How does a protein grip a surface where charged and greasy side chains lie side by side? The site on small ribosomal subunit protein bS6 spans several strands, a helix and a loop, and mixes many acidic residues with aromatic and aliphatic ones. Covering a nonpolar group is usually favorable, while taking water away from a carboxylate is costly unless a new partner replaces it.

The target sequence is: MYIIRPDIDKAEYEQVTARYEQAIKENGGNVKEVDEWGTRPFAYEIDHYDKGYYVLMTFTLDTTKLPALEERFKLDERVLRHQVVRLEEQASVPSQAAAA

The starting binder, a nanobody, is: QVQLQESGGGLVQAGGSLRLSCTTSGWTFSNGNISWFRQAPGEEREFVGAINVILGLTDYADSVKGRFTISRDNAKNTFYLQMNSLKTEDTAVYYCARKFRGSRGPVYYVWGQGTQVTVSS

In silico complex, binder last:
């Protein structure tokens, strides 16, 4: 997931999401879904903002490429926070649903 | 292919409570996202609420805020709509739905078949 600063326009939100979708593809990965939840208030300020634009991007990527992706997020002034979480596969393969 | 099935609908008196279930199957990516809609006779389908479990976010239509709650079963691909303080105006067919958008692809919904909720006075 990543959180975009709330003071940019709709066209710029699309530029940010497109940038990170392309970053996954450039590193040999695949973007599975993009869920733009929109602007939500924070419980406390992040980088002097009290709200942000939430995006959940689901993707596949070689873990050796992950540091470069995270560095791009860290350097982007439009992104307030990011977090990468490994997801378990469902339905098509044996999964460890009991492990959760 | 993702499939959605609603259950738990029925007849309930005004002021009563009812819990709907939405069971998902064929879900290859667990982003924890589901929406609830309803459609009364002669009306357009109306947004009721949505949840994204990974983001920890919920959203509700003003007409149901404080009365309806969306949650997820920790162990299963099942989502719930808890409906409290029901009114006759809540009478409708209730649908669960999932919004999909791939990378730069078209947005589409997968819909369940619907479950009838009837609130009598």
């Amino acid at each position: 997931m990543y959180i975009i600063r709330p003071d940019i326009d709709k066209a710029e939100y699309e530029q940010v999401t497109a940038r990170y979708e392309q970053a996954i593809k450039e590193n040999g990965g695949n973007v599975k879904e993009v869920d733009e939840w929109g602007t939500r208030p924070f419980a406390y300020e992040i980088d002097h903002y009290d709200k942000g634009y939430y995006v959940l991007m689901t993707f596949t990527l070689d873990t050796t490429k992950l540091p470069a992706l995270e560095e791009r997020f860290k350097l982007d002034e439009r992104v307030l926070r990011h977090q990468v979480v490994r997801l378990e596969e469902q339905a098509s393969v044996p999964s460890q649903a009991a492990a959760a | 292919q993702v499939q959605l099935q609603e259950s738990g609908g029925g007849l309930v008196q005004a002021g009563g409570s009812l819990r709907l279930s939405c069971t998902t199957s064929g879900w290859t990516f667990s982003n924890g996202n589901i929406s609830w809609f309803r459609q009364a006779p002669g009306e357009e389908r109306e947004f009721v609420g949505a949840i994204n479990v990974i983001l920890g976010l919920t959203d509700y239509a003003d007409s149901v805020k404080g009365r309806f709650t969306i949650s997820r079963d920790n162990a299963k691909n099942t989502f719930y709509l808890q409906m409290n303080s029901l009114k006759t105006e809540d009478t409708a067919v209730y649908y669960c739905a999932r919004k999909f958008r791939g990378s730069r692809g078209p947005v589409y919904y997968v819909w369940g078949q619907g479950t009838q909720v009837t609130v009598s006075s």

Every structure and every effect on binding described here comes from computation, not from experiment. Residues are numbered sequentially along each chain, not by an antibody scheme, and CDR1, CDR2 and CDR3 are the nanobody's binding loops. Each design is made from the best design so far and compared with it.

Problem: Binder Arg98, in CDR3, forms a salt bridge with target Glu33. What does Arg98Met do to affinity for the target?

Solution: It lowers the predicted affinity. No reliable pose emerges, so the contacts of the methionine are unknown. Removing a positive charge beside a carboxylate is the likely cost, and Arg98 stays.

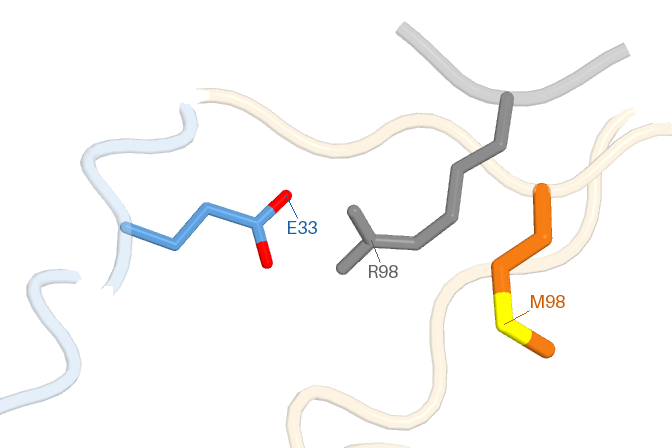
Arg98Met beside target Glu33, with the old side chain in gray, the new one in orange and the target in blue. Each close-up shows one of several predicted models, with close polar atoms joined by dashes; the text follows the consensus of the predictions, so the two can differ.

Problem: Binder Asn31, in CDR1, hydrogen-bonds to target Glu33, and the backbone of Thr58, in CDR2, bonds to target Arg40. What happens to binding when the binder carries Asn31Val+Thr58Ser?

Solution: Binding is predicted to improve, and both substitutions are carried forward. Val31 has no lasting contact, while Ser58 keeps the backbone bond. The binder shifts, taking its Ala50 off target Trp37, but its Thr28 now pairs backbones with target Gln90, Phe29 rests on target Glu89, and Arg101 on target Val34. The new seating may explain the gain, though neither substitution can be credited alone.

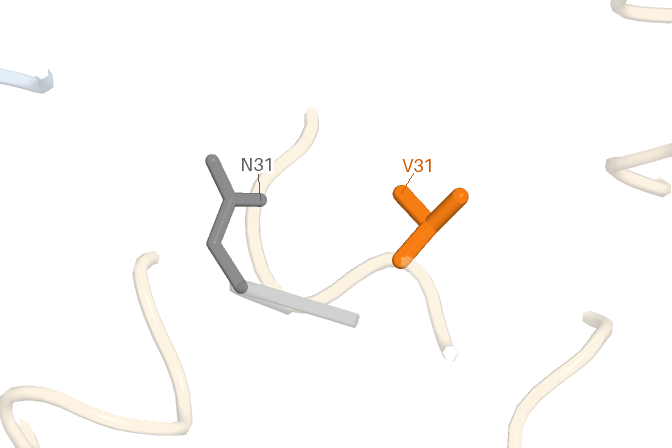
Asn31Val, with the old binder laid onto the new pose and no target residue near enough to draw.

Problem: Binder Phe100, in CDR3, lies against target Glu33. Would Phe100Val be a gain or a loss for binding?

Solution: A predicted gain, so Val100 joins the best design so far. Valine still touches Glu33. Binder Ser30 gains a hydrogen bond to the backbone of target Glu88 and binder Ile54 meets target Leu87, while Phe29 leaves target Glu89. Perhaps the smaller side chain lets the other loops settle more comfortably.

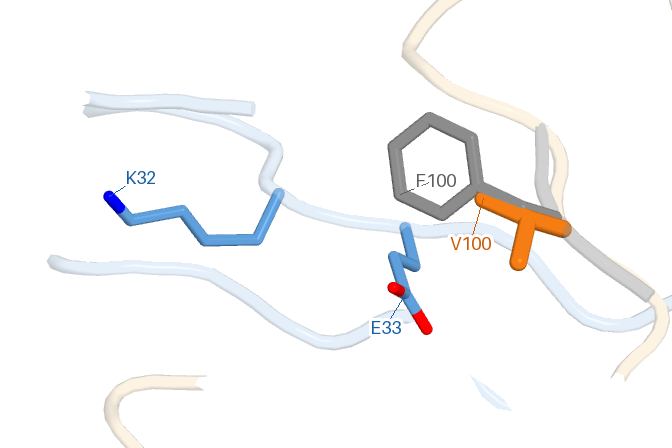
Phe100Val with target Lys32 and Glu33.

Problem: Binder Ser103, in CDR3, hydrogen-bonds to Glu21 on the target helix and touches target Val31. Is Ser103Val a good idea or a bad one for binding?

Solution: A bad idea; modelled binding drops. Valine touches both residues but cannot make the hydrogen bond, and the backbone of binder Arg104 also lets go of Glu21. The carboxylate probably prefers a hydroxyl neighbor to a methyl.

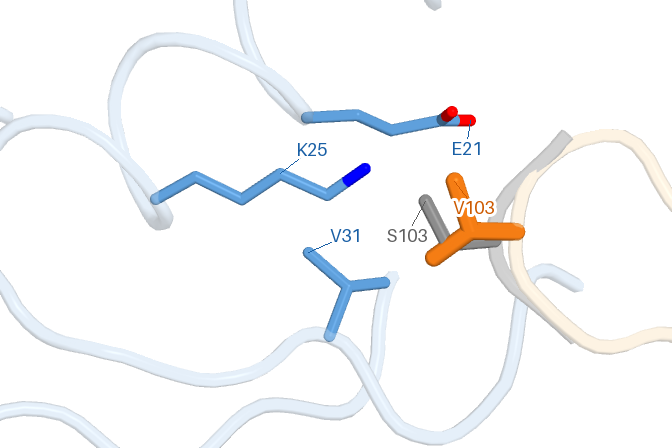
Ser103Val with target Glu21, Lys25 and Val31.

Problem: Binder Phe29, in CDR1, sits against target Lys32, Glu33 and Thr58, and its backbone bonds to target Gln90. What does Phe29His do to affinity?

Solution: It lowers the computed affinity. Histidine keeps only the Glu33 contact, and binder Thr28 and Ser30 lose their hydrogen bonds to target Gln90 and Glu88. New contacts from binder Arg104 to the helix do not make up the difference. The larger, less polar phenyl ring may help hold CDR1 in line with the target loop.

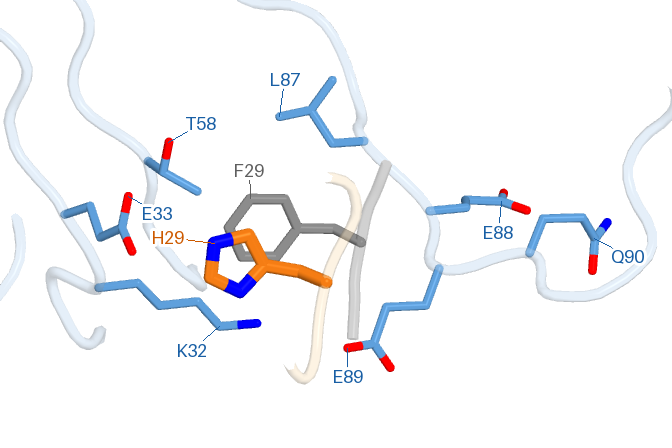
Phe29His among target Lys32, Glu33, Thr58 and the loop from Leu87 to Gln90.

Problem: Binder Leu55, in CDR2, nestles against target Met1, Tyr54 and Leu56. What happens to binding with Leu55Pro?

Solution: Binding is expected to deteriorate. Proline touches Met1 and Leu56 but misses Tyr54, and nearby binder Asn52 loses its hydrogen bond to target Asp35. A shorter reach and a constrained backbone could both contribute.

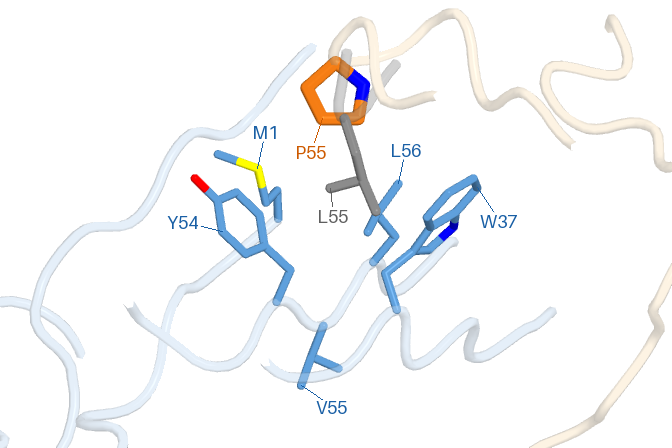
Leu55Pro with target Met1, Trp37, Tyr54 and Leu56.

Problem: Binder Ser30, in CDR1, hydrogen-bonds to the backbone of target Glu88, and the backbone of Arg104, in CDR3, bonds to target Glu21. Would Ser30Ile+Arg104Ser be a gain or a loss?

Solution: A predicted loss. The binder moves, leaving Ile30 against target Leu87 and Glu89 and Ser104 without a consistent partner. Binder Thr28 loses its backbone pairing with target Gln90, and framework Lys76 its salt bridge to target Glu88. Added packing seems a poor exchange for these polar links, but the effects of the two substitutions cannot be separated.

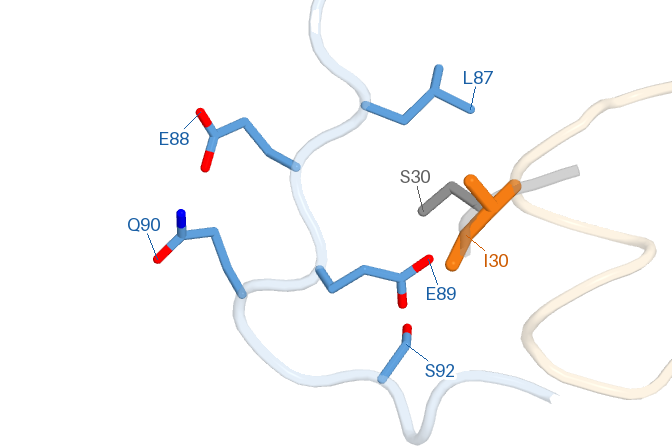
Ser30Ile with target Leu87, Glu88, Glu89 and Gln90.

Problem: Binder Leu57, in CDR2, rests on target Trp37, Arg40 and Tyr54. How about Leu57Ile: good idea or bad?

Solution: Bad idea; predicted binding drops. Isoleucine keeps Trp37 and Arg40 but loses Tyr54, and the backbone bond from binder Ser58 to target Arg40 disappears. The two side chains are isomers, so branching next to the backbone probably fits less well here.

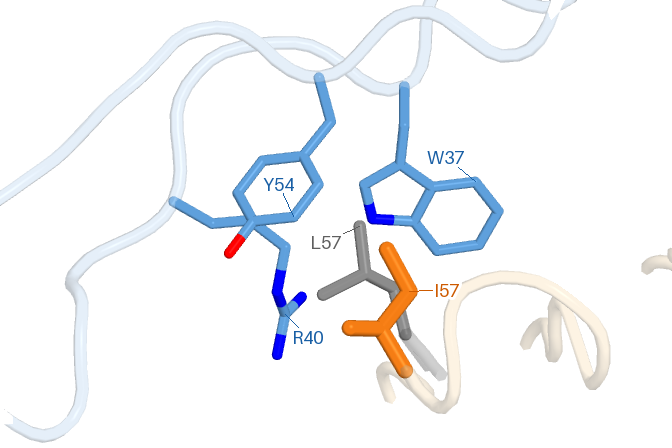
Leu57Ile with target Trp37, Arg40 and Tyr54.

Problem: Binder Ser103 offers a hydrogen bond to target Glu21 and lies against target Val31. What does Ser103Lys do to affinity?

Solution: It sharply lowers the predicted affinity. The pose is too uncertain for contacts to explain why. Lysine might seem a natural partner for glutamate, but it is much longer than serine, and target Lys25 nearby could repel it.

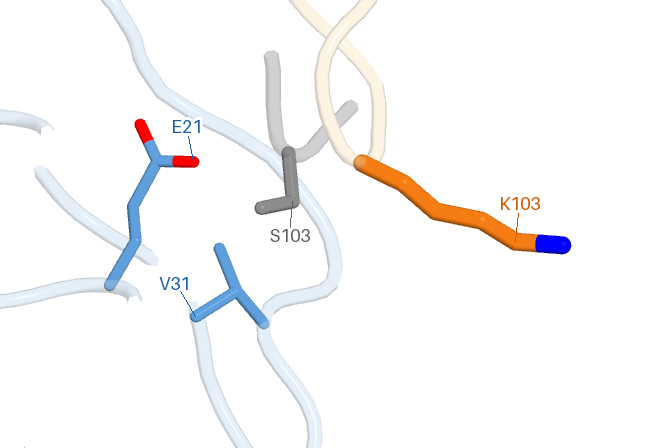
Ser103Lys with target Glu21 and Val31.

Problem: Binder Gly32, in CDR1, makes no sustained contact with the target. What happens to binding when the binder carries Gly32Tyr?

Solution: Binding is predicted to improve greatly, and Tyr32 is carried forward. The tyrosine hydrogen-bonds to target Glu33 and lies across target Asp35, Leu56 and Thr58. Binder Thr24 and Gly26 gain hydrogen bonds to target Gln90, although some neighboring contacts go, including that of binder Phe29 with target Thr58. The ring probably fills space that glycine leaves empty, while its hydroxyl suits the acidic surroundings.

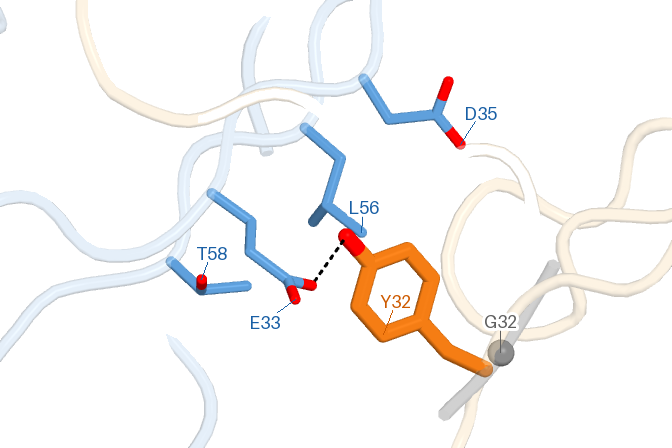
Gly32Tyr with target Glu33, Asp35, Leu56 and Thr58.

Problem: Binder Leu55 now touches target Met1, Trp37, Tyr54 and Leu56. Would Leu55Trp be a gain or a loss?

Solution: A large computed loss. Tryptophan keeps Met1 and Leu56 but exchanges the aromatic partners for target Gln83 and Val85. The binder sits differently, and its Thr24 and Gly26 lose their bonds to target Gln90. The indole seems too bulky to fit without disturbing the rest of the interface.

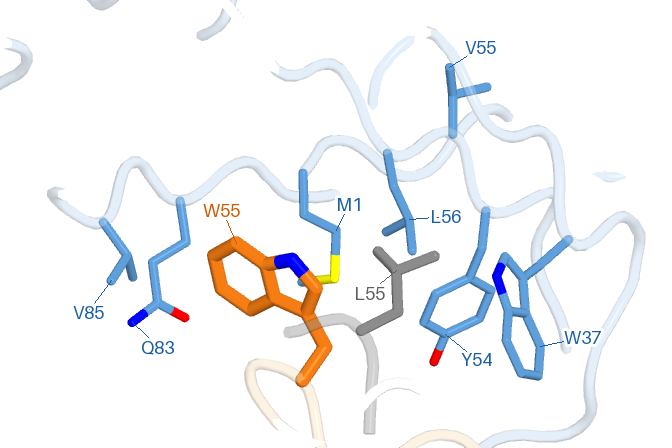
Leu55Trp with target Met1, Trp37, Tyr54, Leu56, Gln83 and Val85.

Problem: Binder Leu57 leans on target Trp37, Arg40 and Tyr54. Is Leu57Val a good idea or a bad one?

Solution: A bad one; modelled binding falls. Valine reaches the same residues, and binder Ser58 even gains a backbone bond to Arg40, so the contacts do not explain the result. Like isoleucine, valine branches next to the backbone and may fit less snugly than leucine.

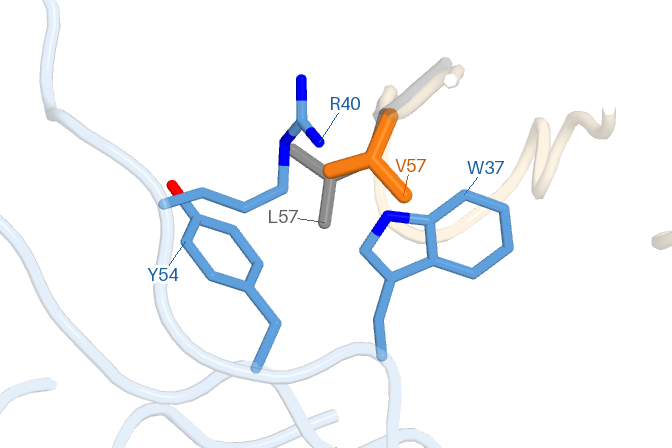
Leu57Val with target Trp37, Arg40 and Tyr54.

Problem: Binder Asn52, in CDR2, hydrogen-bonds to target Asp35 and touches target Trp37. What does Asn52Thr do to affinity?

Solution: It greatly lowers the expected affinity. The binder cannot be placed with confidence, so any explanation is tentative. Threonine can also donate a hydrogen bond, but its shorter, branched side chain may not reach Asp35 as the amide does.

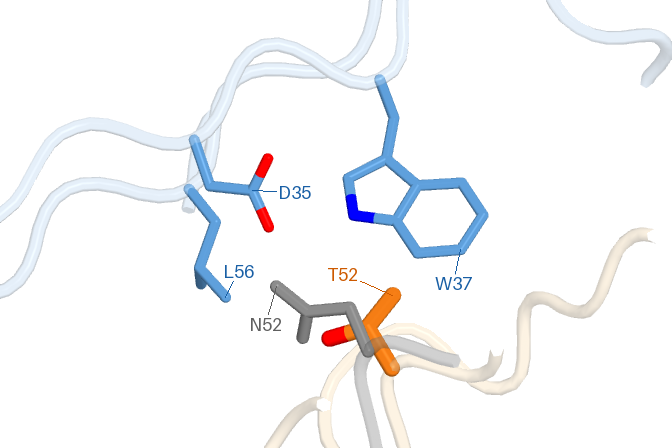
Asn52Thr with target Asp35, Trp37 and Leu56.

Problem: Binder Tyr32 bonds to target Glu33 and covers target Asp35, Leu56 and Thr58. What happens to binding with Tyr32Arg?

Solution: Binding is predicted to deteriorate severely. Arginine only grazes target Leu87, and binder Thr24 and Gly26 release target Gln90. Despite the acids nearby, it forms no salt bridge, which suggests that this spot rewards the shape of the ring more than a positive charge.

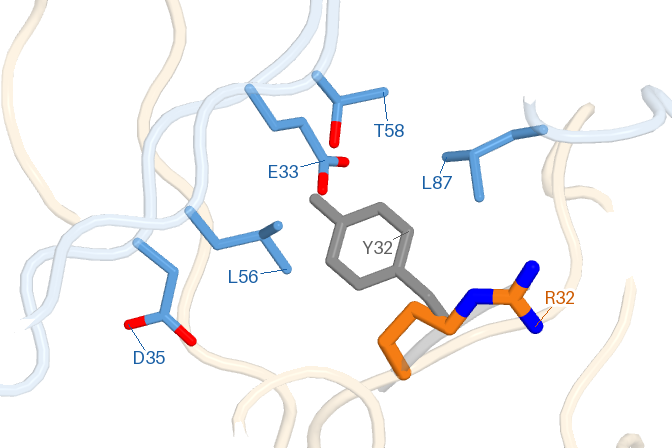
Tyr32Arg with target Glu33, Asp35, Leu56, Thr58 and Leu87.

Problem: Binder Ser58, in CDR2, only brushes target Trp37 and Arg40. Would Ser58Trp be a gain or a loss?

Solution: A predicted loss. The tryptophan makes just a glancing contact with Trp37. Its bulk apparently buys no useful packing, though so small a change in contacts leaves the cause unclear.

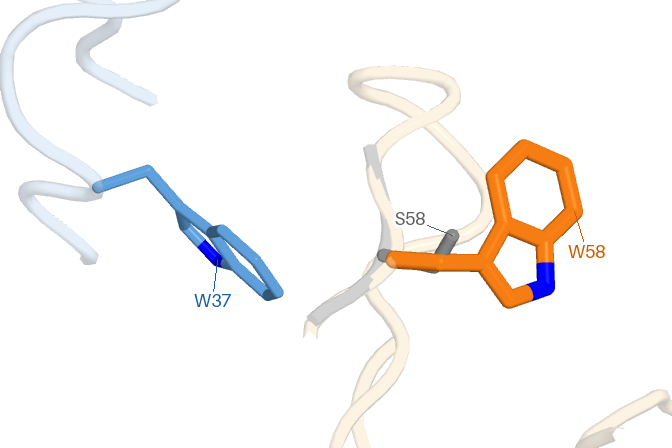
Ser58Trp beside target Trp37.

Problem: Binder Asn33, in CDR1, is in light contact with target Asp35. How about Asn33Gln: good idea or bad?

Solution: Bad idea; computed binding drops steeply. Glutamine touches Asp35 just as lightly, while binder Arg101 loses its packing against target Val34 and Phe29 meets target Glu88. These changes hardly account for so large an effect. The extra methylene might disturb how the binder's loops fit together.

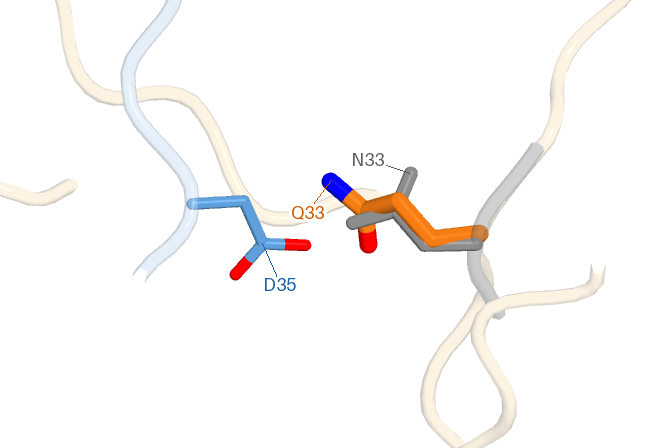
Asn33Gln beside target Asp35.

Problem: Binder Tyr32 engages target Glu33, Asp35, Leu56 and Thr58, while binder Ser103 hydrogen-bonds to target Glu21 and Lys25 and touches target Val31. What does Tyr32Arg+Ser103Phe do to affinity?

Solution: It lowers the predicted affinity by a wide margin. Arg32 bonds to target Thr58 and touches target Leu87. Phe103 lies against target Glu21, Gln22, Lys25 and Val31 without serine's hydrogen bonds, and binder Thr24 and Gly26 again lose target Gln90. Tyr32Arg is very costly by itself, so the share due to phenylalanine is unknown.

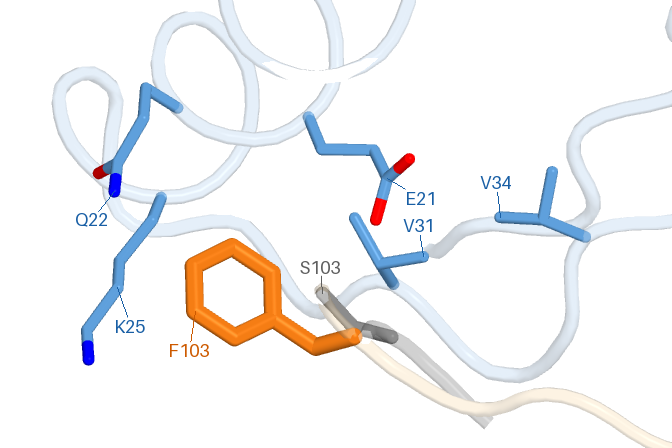
Ser103Phe with target Glu21, Gln22, Lys25, Val31 and Val34.

Problem: The backbone of binder Gly26, in CDR1, hydrogen-bonds to target Gln90. What happens to binding when the binder carries Gly26Lys?

Solution: Binding is expected to weaken. Lysine finds no stable partner, and binder Thr24 and Trp27 also lose their bonds to Gln90. Glycine probably permits a backbone shape that presents this whole stretch to the target loop.

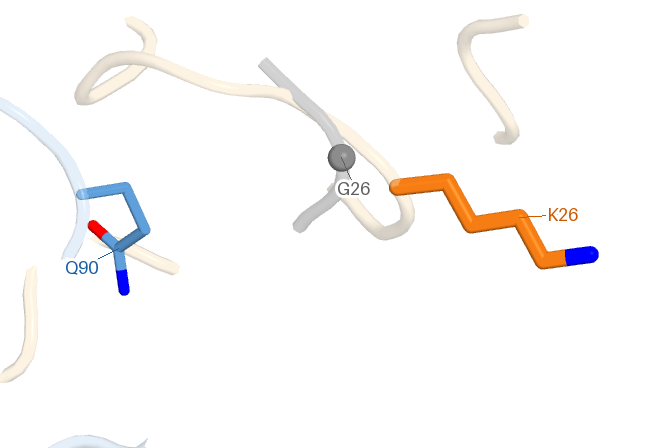
Gly26Lys beside target Gln90.

The best design overall carries Asn31Val+Gly32Tyr+Thr58Ser+Phe100Val. It is predicted to bind far better than the starting nanobody, and its interface is modelled with confidence.

Its sequence is: QVQLQESGGGLVQAGGSLRLSCTTSGWTFSVYNISWFRQAPGEEREFVGAINVILGLSDYADSVKGRFTISRDNAKNTFYLQMNSLKTEDTAVYYCARKVRGSRGPVYYVWGQGTQVTVSS

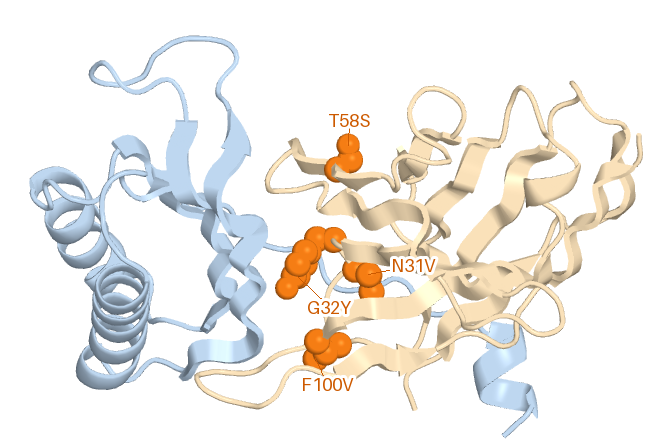
The final complex, with the target in pale blue, the binder in pale orange and the side chains that differ from the start as orange spheres.

What does this target want from a binder? Over the strands, the predictions favor tyrosine at binder position 32, where one side chain can cover target Leu56 and Thr58 and hydrogen-bond to target Glu33. They favor leucine at binder positions 55 and 57, against the patch around target Trp37 and Tyr54. For the acids on the strands they favor well-placed partners: binder Arg98 for Glu33, and Asn52 for Asp35, with Asn33 kept alongside. Binder Arg101 and Asp59 also form modelled salt bridges, to target Glu36 and Arg40 respectively, though no design tests them.

Along the target helix and loop, the predictions favor small residues that preserve hydrogen bonds: binder Ser103 at target Glu21 and Lys25, and Gly26 at target Gln90, with Phe29 apparently steadying the CDR1 backbone against that loop. At binder position 100, valine does better than phenylalanine.

They disfavor proline at binder position 55, tryptophan at 55 or 58, branching next to the backbone at 52, 57 or 103, and a positive charge at 26, 32 or 103. Acidic as this surface is, a side chain seems to help only when its length and shape suit its place.